Biochemist: The site has a tryptophan sitting in a loop, between a lysine and a proline. What protein is this, and what do we start with?

The target, an EVE domain-containing protein from the Terrabacteria group: MSVSEEVTYWMLVSSAENFEISRSRGFDLAGMKSRHGKKAAQVKPGDKVVFYLTGVMAFGGTAEVTGTAEYSEEPIWVSKKEGELYPYRFPIKIEVAADPGKYIPAVELVEQMEYTKKWPPEHWRLAFQGNVHKIPKTDYELIKSRIEETQKVMAT

The starting design, a 71-residue minibinder: SEAAEETRERFEEIKELALELVEDFEKMNGEMAEQLQIKVDFFDRYPDDPAALEQLMEIVESYAEKYEAMQ

Predicted starting complex, target first:
């Protein structure tokens, strides 16, 4: 009786500022807020991450999880919420990342995504409220593909 | 009924989002945290009413926009 764990596709909601801090570090770590310790404990190697960026309401990139979460209070990211350090950190390897100004607006993908259909179309923004979500594999693949399309250097 | 169960399930999801927003506001704007909590408590009395669900969805979106503007 063999048990293989299914890949979990995480959508992490963060600011564009924090995404760019992660880029400046080489996209070595992703983090979850102090209240999400239970979800952080579910993160495992081979999982995938999609970064949704608030304010700009756009997808910034995707990554693969390469290890388990560990608790740390070393400062990395910023928050206006006093005391929030995003202390549950897990190693990642970036797959694709759009540059500033080329993030993929979520509104362009909402109708194609399965995850957003849990809310009525006029309330699609609720799908991106909160900080940590599980999304279907097909949504991850859609988002990754769209970011890859913007990365083609061979386009004439 | 199935419709009432679907409404209640969506209500529980929106309530969870609202309570997370309350936590987000608590250390930034305690008055807004209190106001949102009061609204959640009111709507919690009507968890299978589609009209109440619609109103709570609009309220949560409004508070989420306010929170983002304060970031």
């Amino acid at each position: 009786m063999s048990v293989s764990e299914e890949v979990t596709y995480w959508m992490l909601v963060s600011s564009a500022e924090n995404f760019e801090i992660s880029r400046s570090r080489g996209f070595d770590l992703a983090g979850m807020k102090s209240r999400h310790g239970k979800k952080a404990a579910q993160v495992k190697p081979g999982d995938k991450v999609v970064f949704y960026l608030t304010g700009v309401m756009a997808f910034g990139g995707t990554a693969e999880v390469t290890g388990t979460a560990e608790y740390s209070e070393e400062p990395i990211w910023v928050s206006k919420k006093e005391g929030e350090l995003y202390p549950y950190r897990f190693p990642i390897k970036i797959e694709v990342a759009a540059d500033p100004g080329k993030y993929i607006p979520a509104v362009e993908l909402v109708e194609q995504m399965e995850y957003t259909k849990k809310w009525p179309p006029e309330h699609w923004r609720l799908a991106f409220q909160g900080n940590v979500h599980k999304i279907p594999k097909t949504d991850y693949e859609l988002i990754k593909s769209r970011i890859e399309e913007t990365q083609k250097v061979m386009a004439t | 009924s199935e419709a009432a169960e679907e409404t209640r399930e969506r209500f529980e999801e929106i309530k969870e989002l609202a309570l997370e927003l309350v936590e987000d506001f608590e250390k930034m704007n305690g008055e807004m945290a209190e106001q949102l909590q009061i609204k959640v408590d009111f709507f919690d009395r009507y968890p299978d009413d589609p009209a109440a669900l619609e109103q709570l969805m609009e309220i949560v979106e409004s508070y989420a926009e306010k929170y983002e503007a304060m970031q």

Structural biologist: That is the target's Trp119, and the binder meets it and the surrounding surface with its first and third helices. Every structure and binding outcome here is a prediction, with nothing measured. Each mutant is compared with the baseline, the best binder so far.

Biochemist: Take M70N, near the end of the binder's third helix. The backbone of Met70 hydrogen-bonds to the target's Lys80.

Structural biologist: The substitution is predicted to be tolerated, without improving on the baseline. Asn70 has no lasting contact with the target, so that hydrogen bond at the helix end probably contributes little.

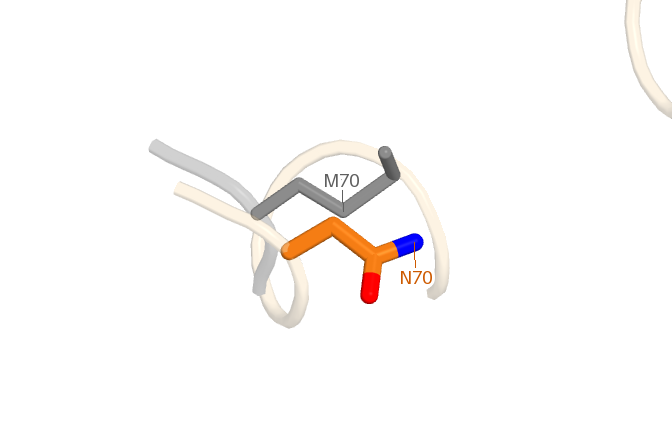
M70N, with the old side chain gray and the new one orange; target residues, blue in these close-ups, are too distant to be drawn here. The close-ups each come from a single predicted structure, whose polar contacts are dashed; the discussion ignores those that don't recur across predictions.

Biochemist: What about A64Q? Ala64, in the same helix, only grazes the target's Gln129.

Structural biologist: The modelled interface deteriorates. Gln64 does rest against Gln129, and the binder's Glu23 gains a backbone hydrogen bond to the target's Lys81. But the binder's Asp24 also ends up near the target's Glu84, so the longer side chain may shift the binder into a less comfortable position.

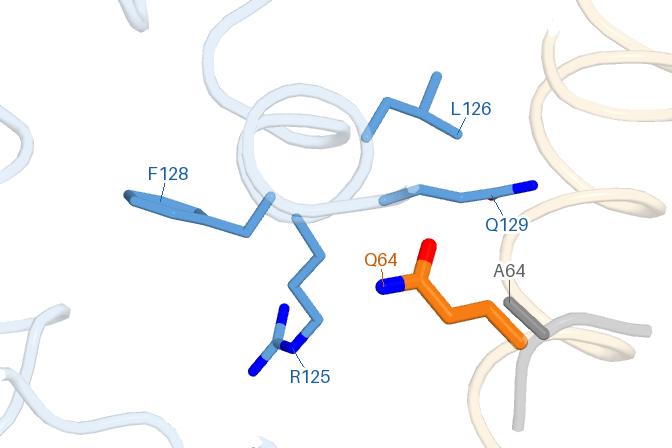
A64Q beside the target's Arg125, Leu126, Phe128 and Gln129.

Biochemist: E68D shortens an acid in the third helix. Glu68 lies against the target's Thr54 and Gly55, hydrogen-bonding to the threonine and to the glycine backbone.

Structural biologist: That is predicted to weaken binding. Asp68 holds neither residue, although the binder's Ala64 settles against the target's Gln129. The charge is unchanged, so the likely problem is reach.

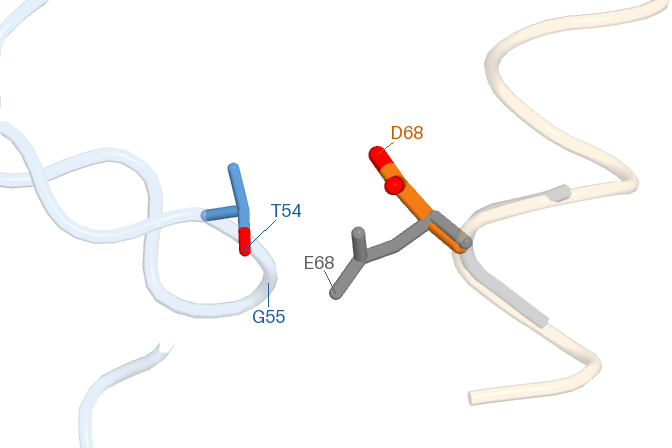
E68D with the target's Thr54 and Gly55.

Biochemist: In the first helix, Glu20 leans on the target's Arg35. How does E20G fare?

Structural biologist: It is predicted to be damaging. Gly20 makes no stable contact, and two salt bridges go: binder Glu23 to target Arg35, and binder Asp24 to target Lys33. The binder's Arg10 and Leu17 pick up the target's Pro120 and Leu126, respectively, but glycine removes a side chain and probably loosens the helix too.

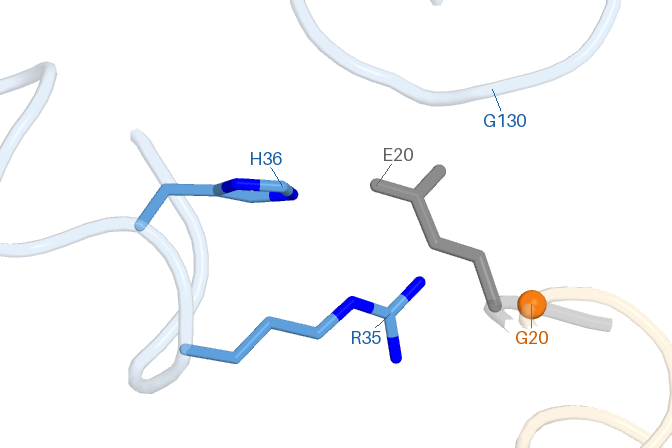
E20G near the target's Arg35, His36 and Gly130.

Biochemist: And E20S, replacing that same contact with Arg35 by a small polar group?

Structural biologist: Here too the modelled interface deteriorates. Ser20 has no persistent partner, though the neighboring salt bridges survive. Their loss therefore cannot be the common cause. More likely, glutamate's length and charge suit the arginine, and it favors a helix more than serine or glycine does.

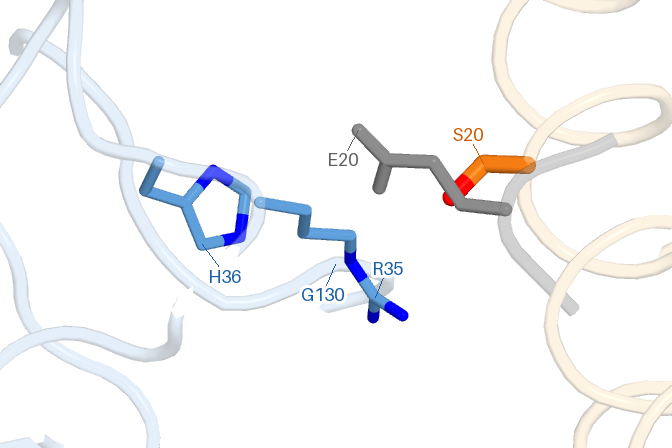
E20S near the target's Arg35, His36 and Gly130.

Biochemist: A64N puts a shorter amide than glutamine where Ala64 brushes the target's Gln129.

Structural biologist: Predicted binding is essentially unchanged, so the baseline keeps alanine. Asn64 sits against Gln129. The binder's Arg10 gains the target's Pro120, while Leu17 takes up contact with the target's Leu126 and Val60 loses it. Both amides reach Gln129 without benefit, suggesting that this contact offers little.

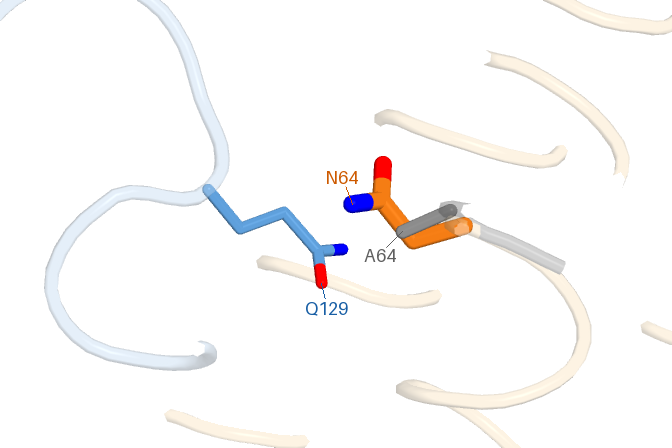
A64N with the target's Gln129.

Biochemist: What does E13M do? Glu13, in the first helix, forms a salt bridge with the target's Lys118 and touches Trp119.

Structural biologist: It is predicted to strengthen binding, and this mutant becomes the baseline. Met13 lies along both Lys118 and Trp119. The binder's Arg10 adds the target's Pro120 and Leu17 adds Leu126, while Asp24 loses its bridge to Lys33. A flexible nonpolar chain plausibly suits the indole ring and the lysine's hydrocarbon stem, and an exposed salt bridge may be cheap to give up.

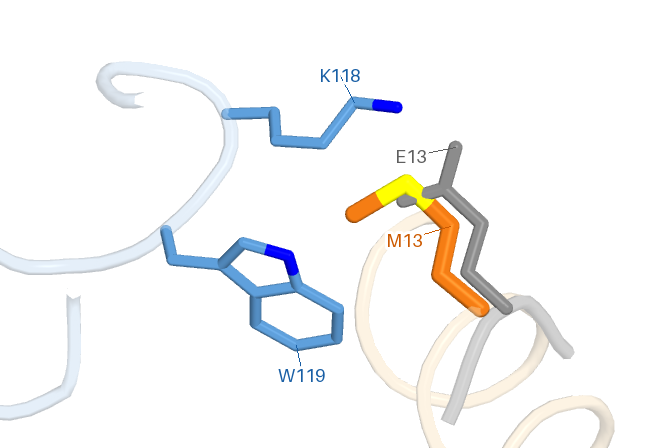
E13M against the target's Lys118 and Trp119.

Biochemist: With Met13 in place, Glu68 contacts the target's Gly55 and hydrogen-bonds to its backbone. What happens with E68D now?

Structural biologist: Again, it is predicted to weaken binding. Asp68 touches the target's Thr54 but misses the backbone hydrogen bond, and a new salt bridge from binder Glu65 to target Arg125 does not compensate. In both backgrounds, glutamate's extra methylene seems necessary to reach Gly55.

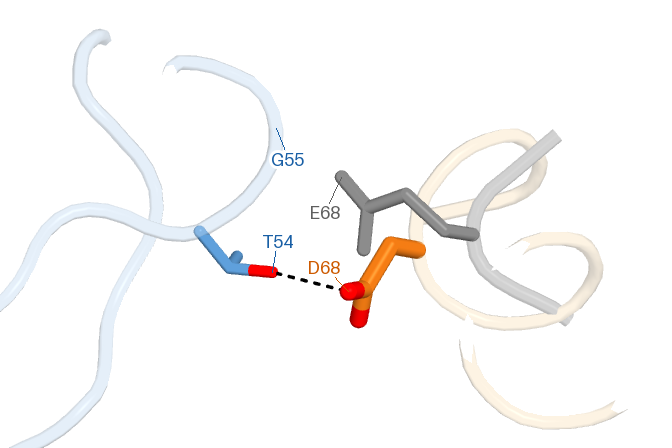
E68D in the Met13 background, with the target's Thr54 and Gly55.

Biochemist: K27W puts a large ring in the first helix, where Lys27 hardly reaches the target's Lys81.

Structural biologist: The modelled interface is neither better nor worse, and lysine stays. Trp27 lies against the target's Lys80 and Lys81, but those flexible loop side chains may offer too little shelter to reward it.

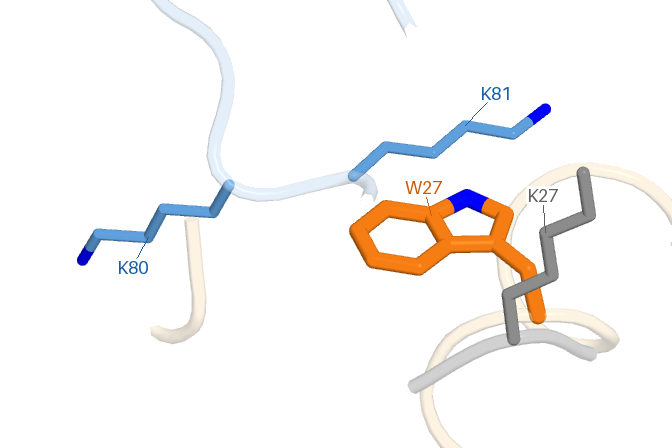
K27W beside the target's Lys80 and Lys81.

Biochemist: How about E54Y, in the third helix? Glu54 touches and hydrogen-bonds to the target's His123, but sits close to the like charge of Glu122.

Structural biologist: The substitution is predicted to be damaging. Tyr54 moves onto the target's Pro120 and gives up His123. The binder's Arg10 loses its packing with Trp119 and Pro120, and Leu17 loses Leu126, though Asp24 regains Lys33. I infer that the lost hydrogen bond and disturbed packing outweigh any relief from repulsion.

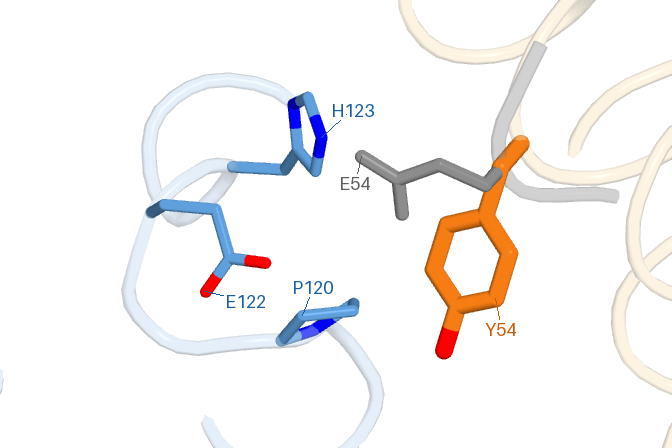
E54Y with the target's Pro120, Glu122 and His123.

Biochemist: I14A trims a first-helix isoleucine that contacts the target's Trp119 and Leu126.

Structural biologist: The modelled interface improves, so Ala14 joins Met13 in the baseline. Alanine keeps Trp119 and lets go of Leu126, which the contacts alone do not explain as a gain. Perhaps the branched isoleucine crowds the tryptophan, or alanine simply stabilizes the helix.

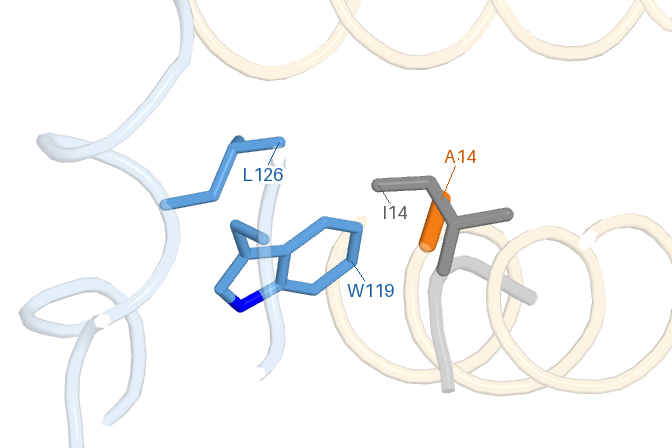
I14A with the target's Trp119 and Leu126.

Biochemist: In this baseline, Lys27 just skims the target's Glu82. What of K27Q?

Structural biologist: It is predicted to be tolerated, with no advantage, and is not carried forward. Gln27 is just as marginally in touch with Glu82. With lysine, tryptophan and glutamine all faring alike, this position looks peripheral.

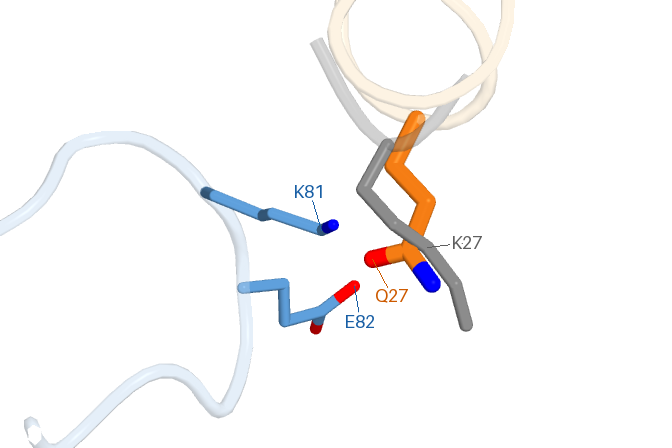
K27Q near the target's Lys81 and Glu82.

Biochemist: R10E reverses a charge in the first helix. Arg10 hydrogen-bonds to the backbone of the target's Lys118 and rests on Trp119 and Pro120.

Structural biologist: Binding is predicted to weaken sharply. Glu10 scarcely reaches Lys118 or Trp119, and the binder's Met13 loses Lys118 as well. An acid might seem right beside a lysine, but arginine probably serves by donating a hydrogen bond to a backbone carbonyl and covering the rings. Glutamate cannot donate that bond, and it is shorter.

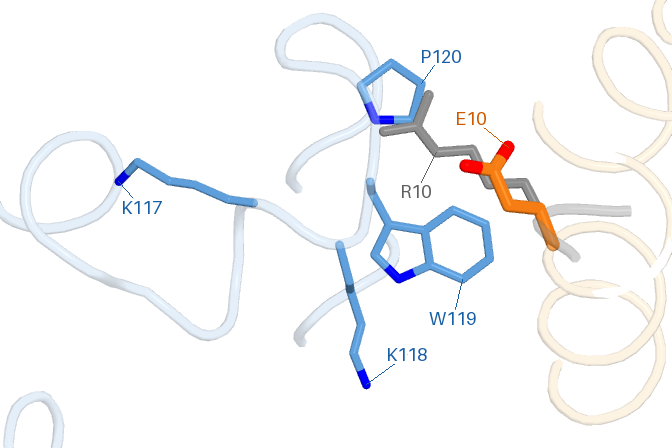
R10E with the target's Lys117, Lys118, Trp119 and Pro120.

Biochemist: V60L adds one carbon to Val60, which sits against the target's Leu126 from the third helix.

Structural biologist: The modelled interface deteriorates badly. Despite being larger, Leu60 makes only glancing contact with Leu126, and the binder's Glu68 no longer nestles against the target's Gly55. Shape apparently matters here, with leucine perhaps nudging the helix out of place.

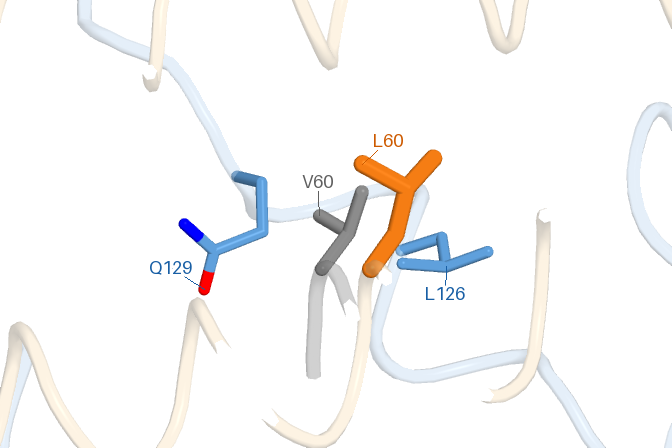
V60L beside the target's Leu126 and Gln129.

Biochemist: Next door, Glu61 contacts the target's His123 and Leu126 and hydrogen-bonds to the histidine. What does E61V give?

Structural biologist: It is predicted to be severely damaging. Val61 still touches both residues but cannot make the hydrogen bond, and the binder's Arg10 and Ala14 lose their packing on Trp119. New salt bridges, from binder Glu16 and Glu20 to target Lys39 and Arg35 respectively, do not rescue it. The bond to His123 probably helps position the binder over the tryptophan.

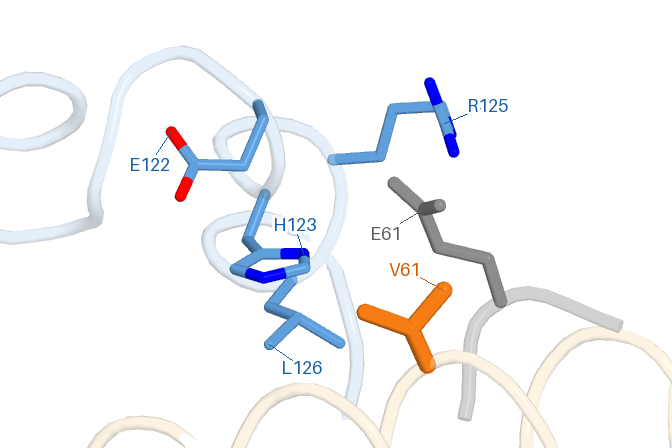
E61V with the target's Glu122, His123, Arg125 and Leu126.

Biochemist: Consider E20P. Glu20 now only lightly touches the target's Arg35 and Gly130.

Structural biologist: That is predicted to weaken binding greatly. Pro20 has no stable contact, and the binder's Glu23 loses its salt bridge to Arg35. Proline lacks the backbone NH a helix needs, so it probably distorts this one. Since glycine and serine also fare poorly, helix stability may matter here as much as direct contact.

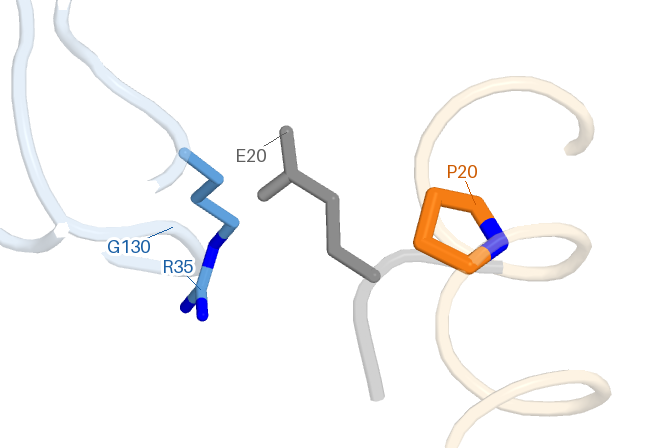
E20P near the target's Arg35 and Gly130.

Biochemist: D24N keeps the size but removes the charge of Asp24, which forms first-helix salt bridges with the target's Arg35 and Lys81.

Structural biologist: The modelled interface deteriorates. Asn24 hydrogen-bonds to Arg35, but both salt bridges are gone. Between these basic residues, the negative charge itself appears to count.

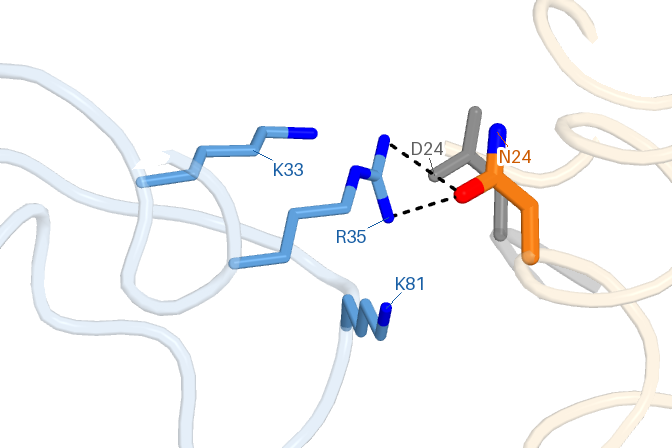
D24N with the target's Lys33, Arg35 and Lys81.

Biochemist: Which design comes out best overall?

Structural biologist: E13M/I14A, which has a confidently modelled interface and is predicted to bind far better than the start.

Its sequence: SEAAEETRERFEMAKELALELVEDFEKMNGEMAEQLQIKVDFFDRYPDDPAALEQLMEIVESYAEKYEAMQ

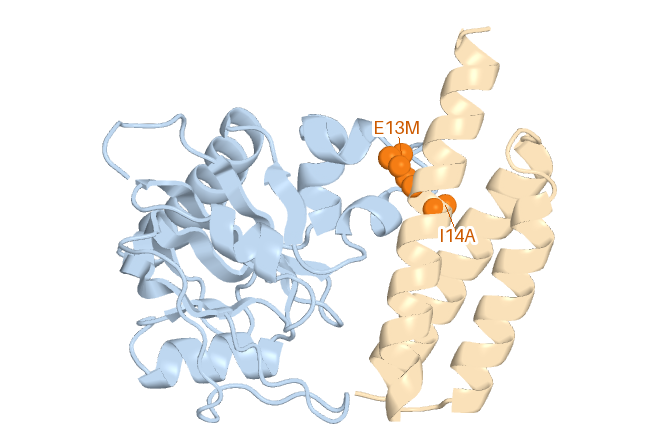
The whole final complex, with the target pale blue, the binder pale orange and the side chains that differ from the start as orange spheres.

Biochemist: So what does this target want from a binder?

Structural biologist: The predictions favor a closely fitted, largely nonpolar cover for the target's Trp119 and Leu126. On the binder, that means flexible Met13, small Ala14 and compact Val60, alongside Leu17 and Met57, whose roles are suggested by contacts alone.

Around that patch, they favor polar side chains of the right length and charge: Arg10 for the target's Lys118 backbone, Glu54 and Glu61 for His123, Glu68 for the Thr54 and Gly55 loop, and Asp24 for Arg35 and Lys81, with Glu23 also pairing with Arg35.

They disfavor reversing the charge at binder position 10, removing it at 24, shortening 68, replacing the His123 partners with tyrosine at 54 or valine at 61, and putting leucine at 60 or glutamine at 64. Position 20 is best kept free of poor helix formers. Positions 27 and 70 look permissive, but extra contact at the rim brings no predicted gain by itself.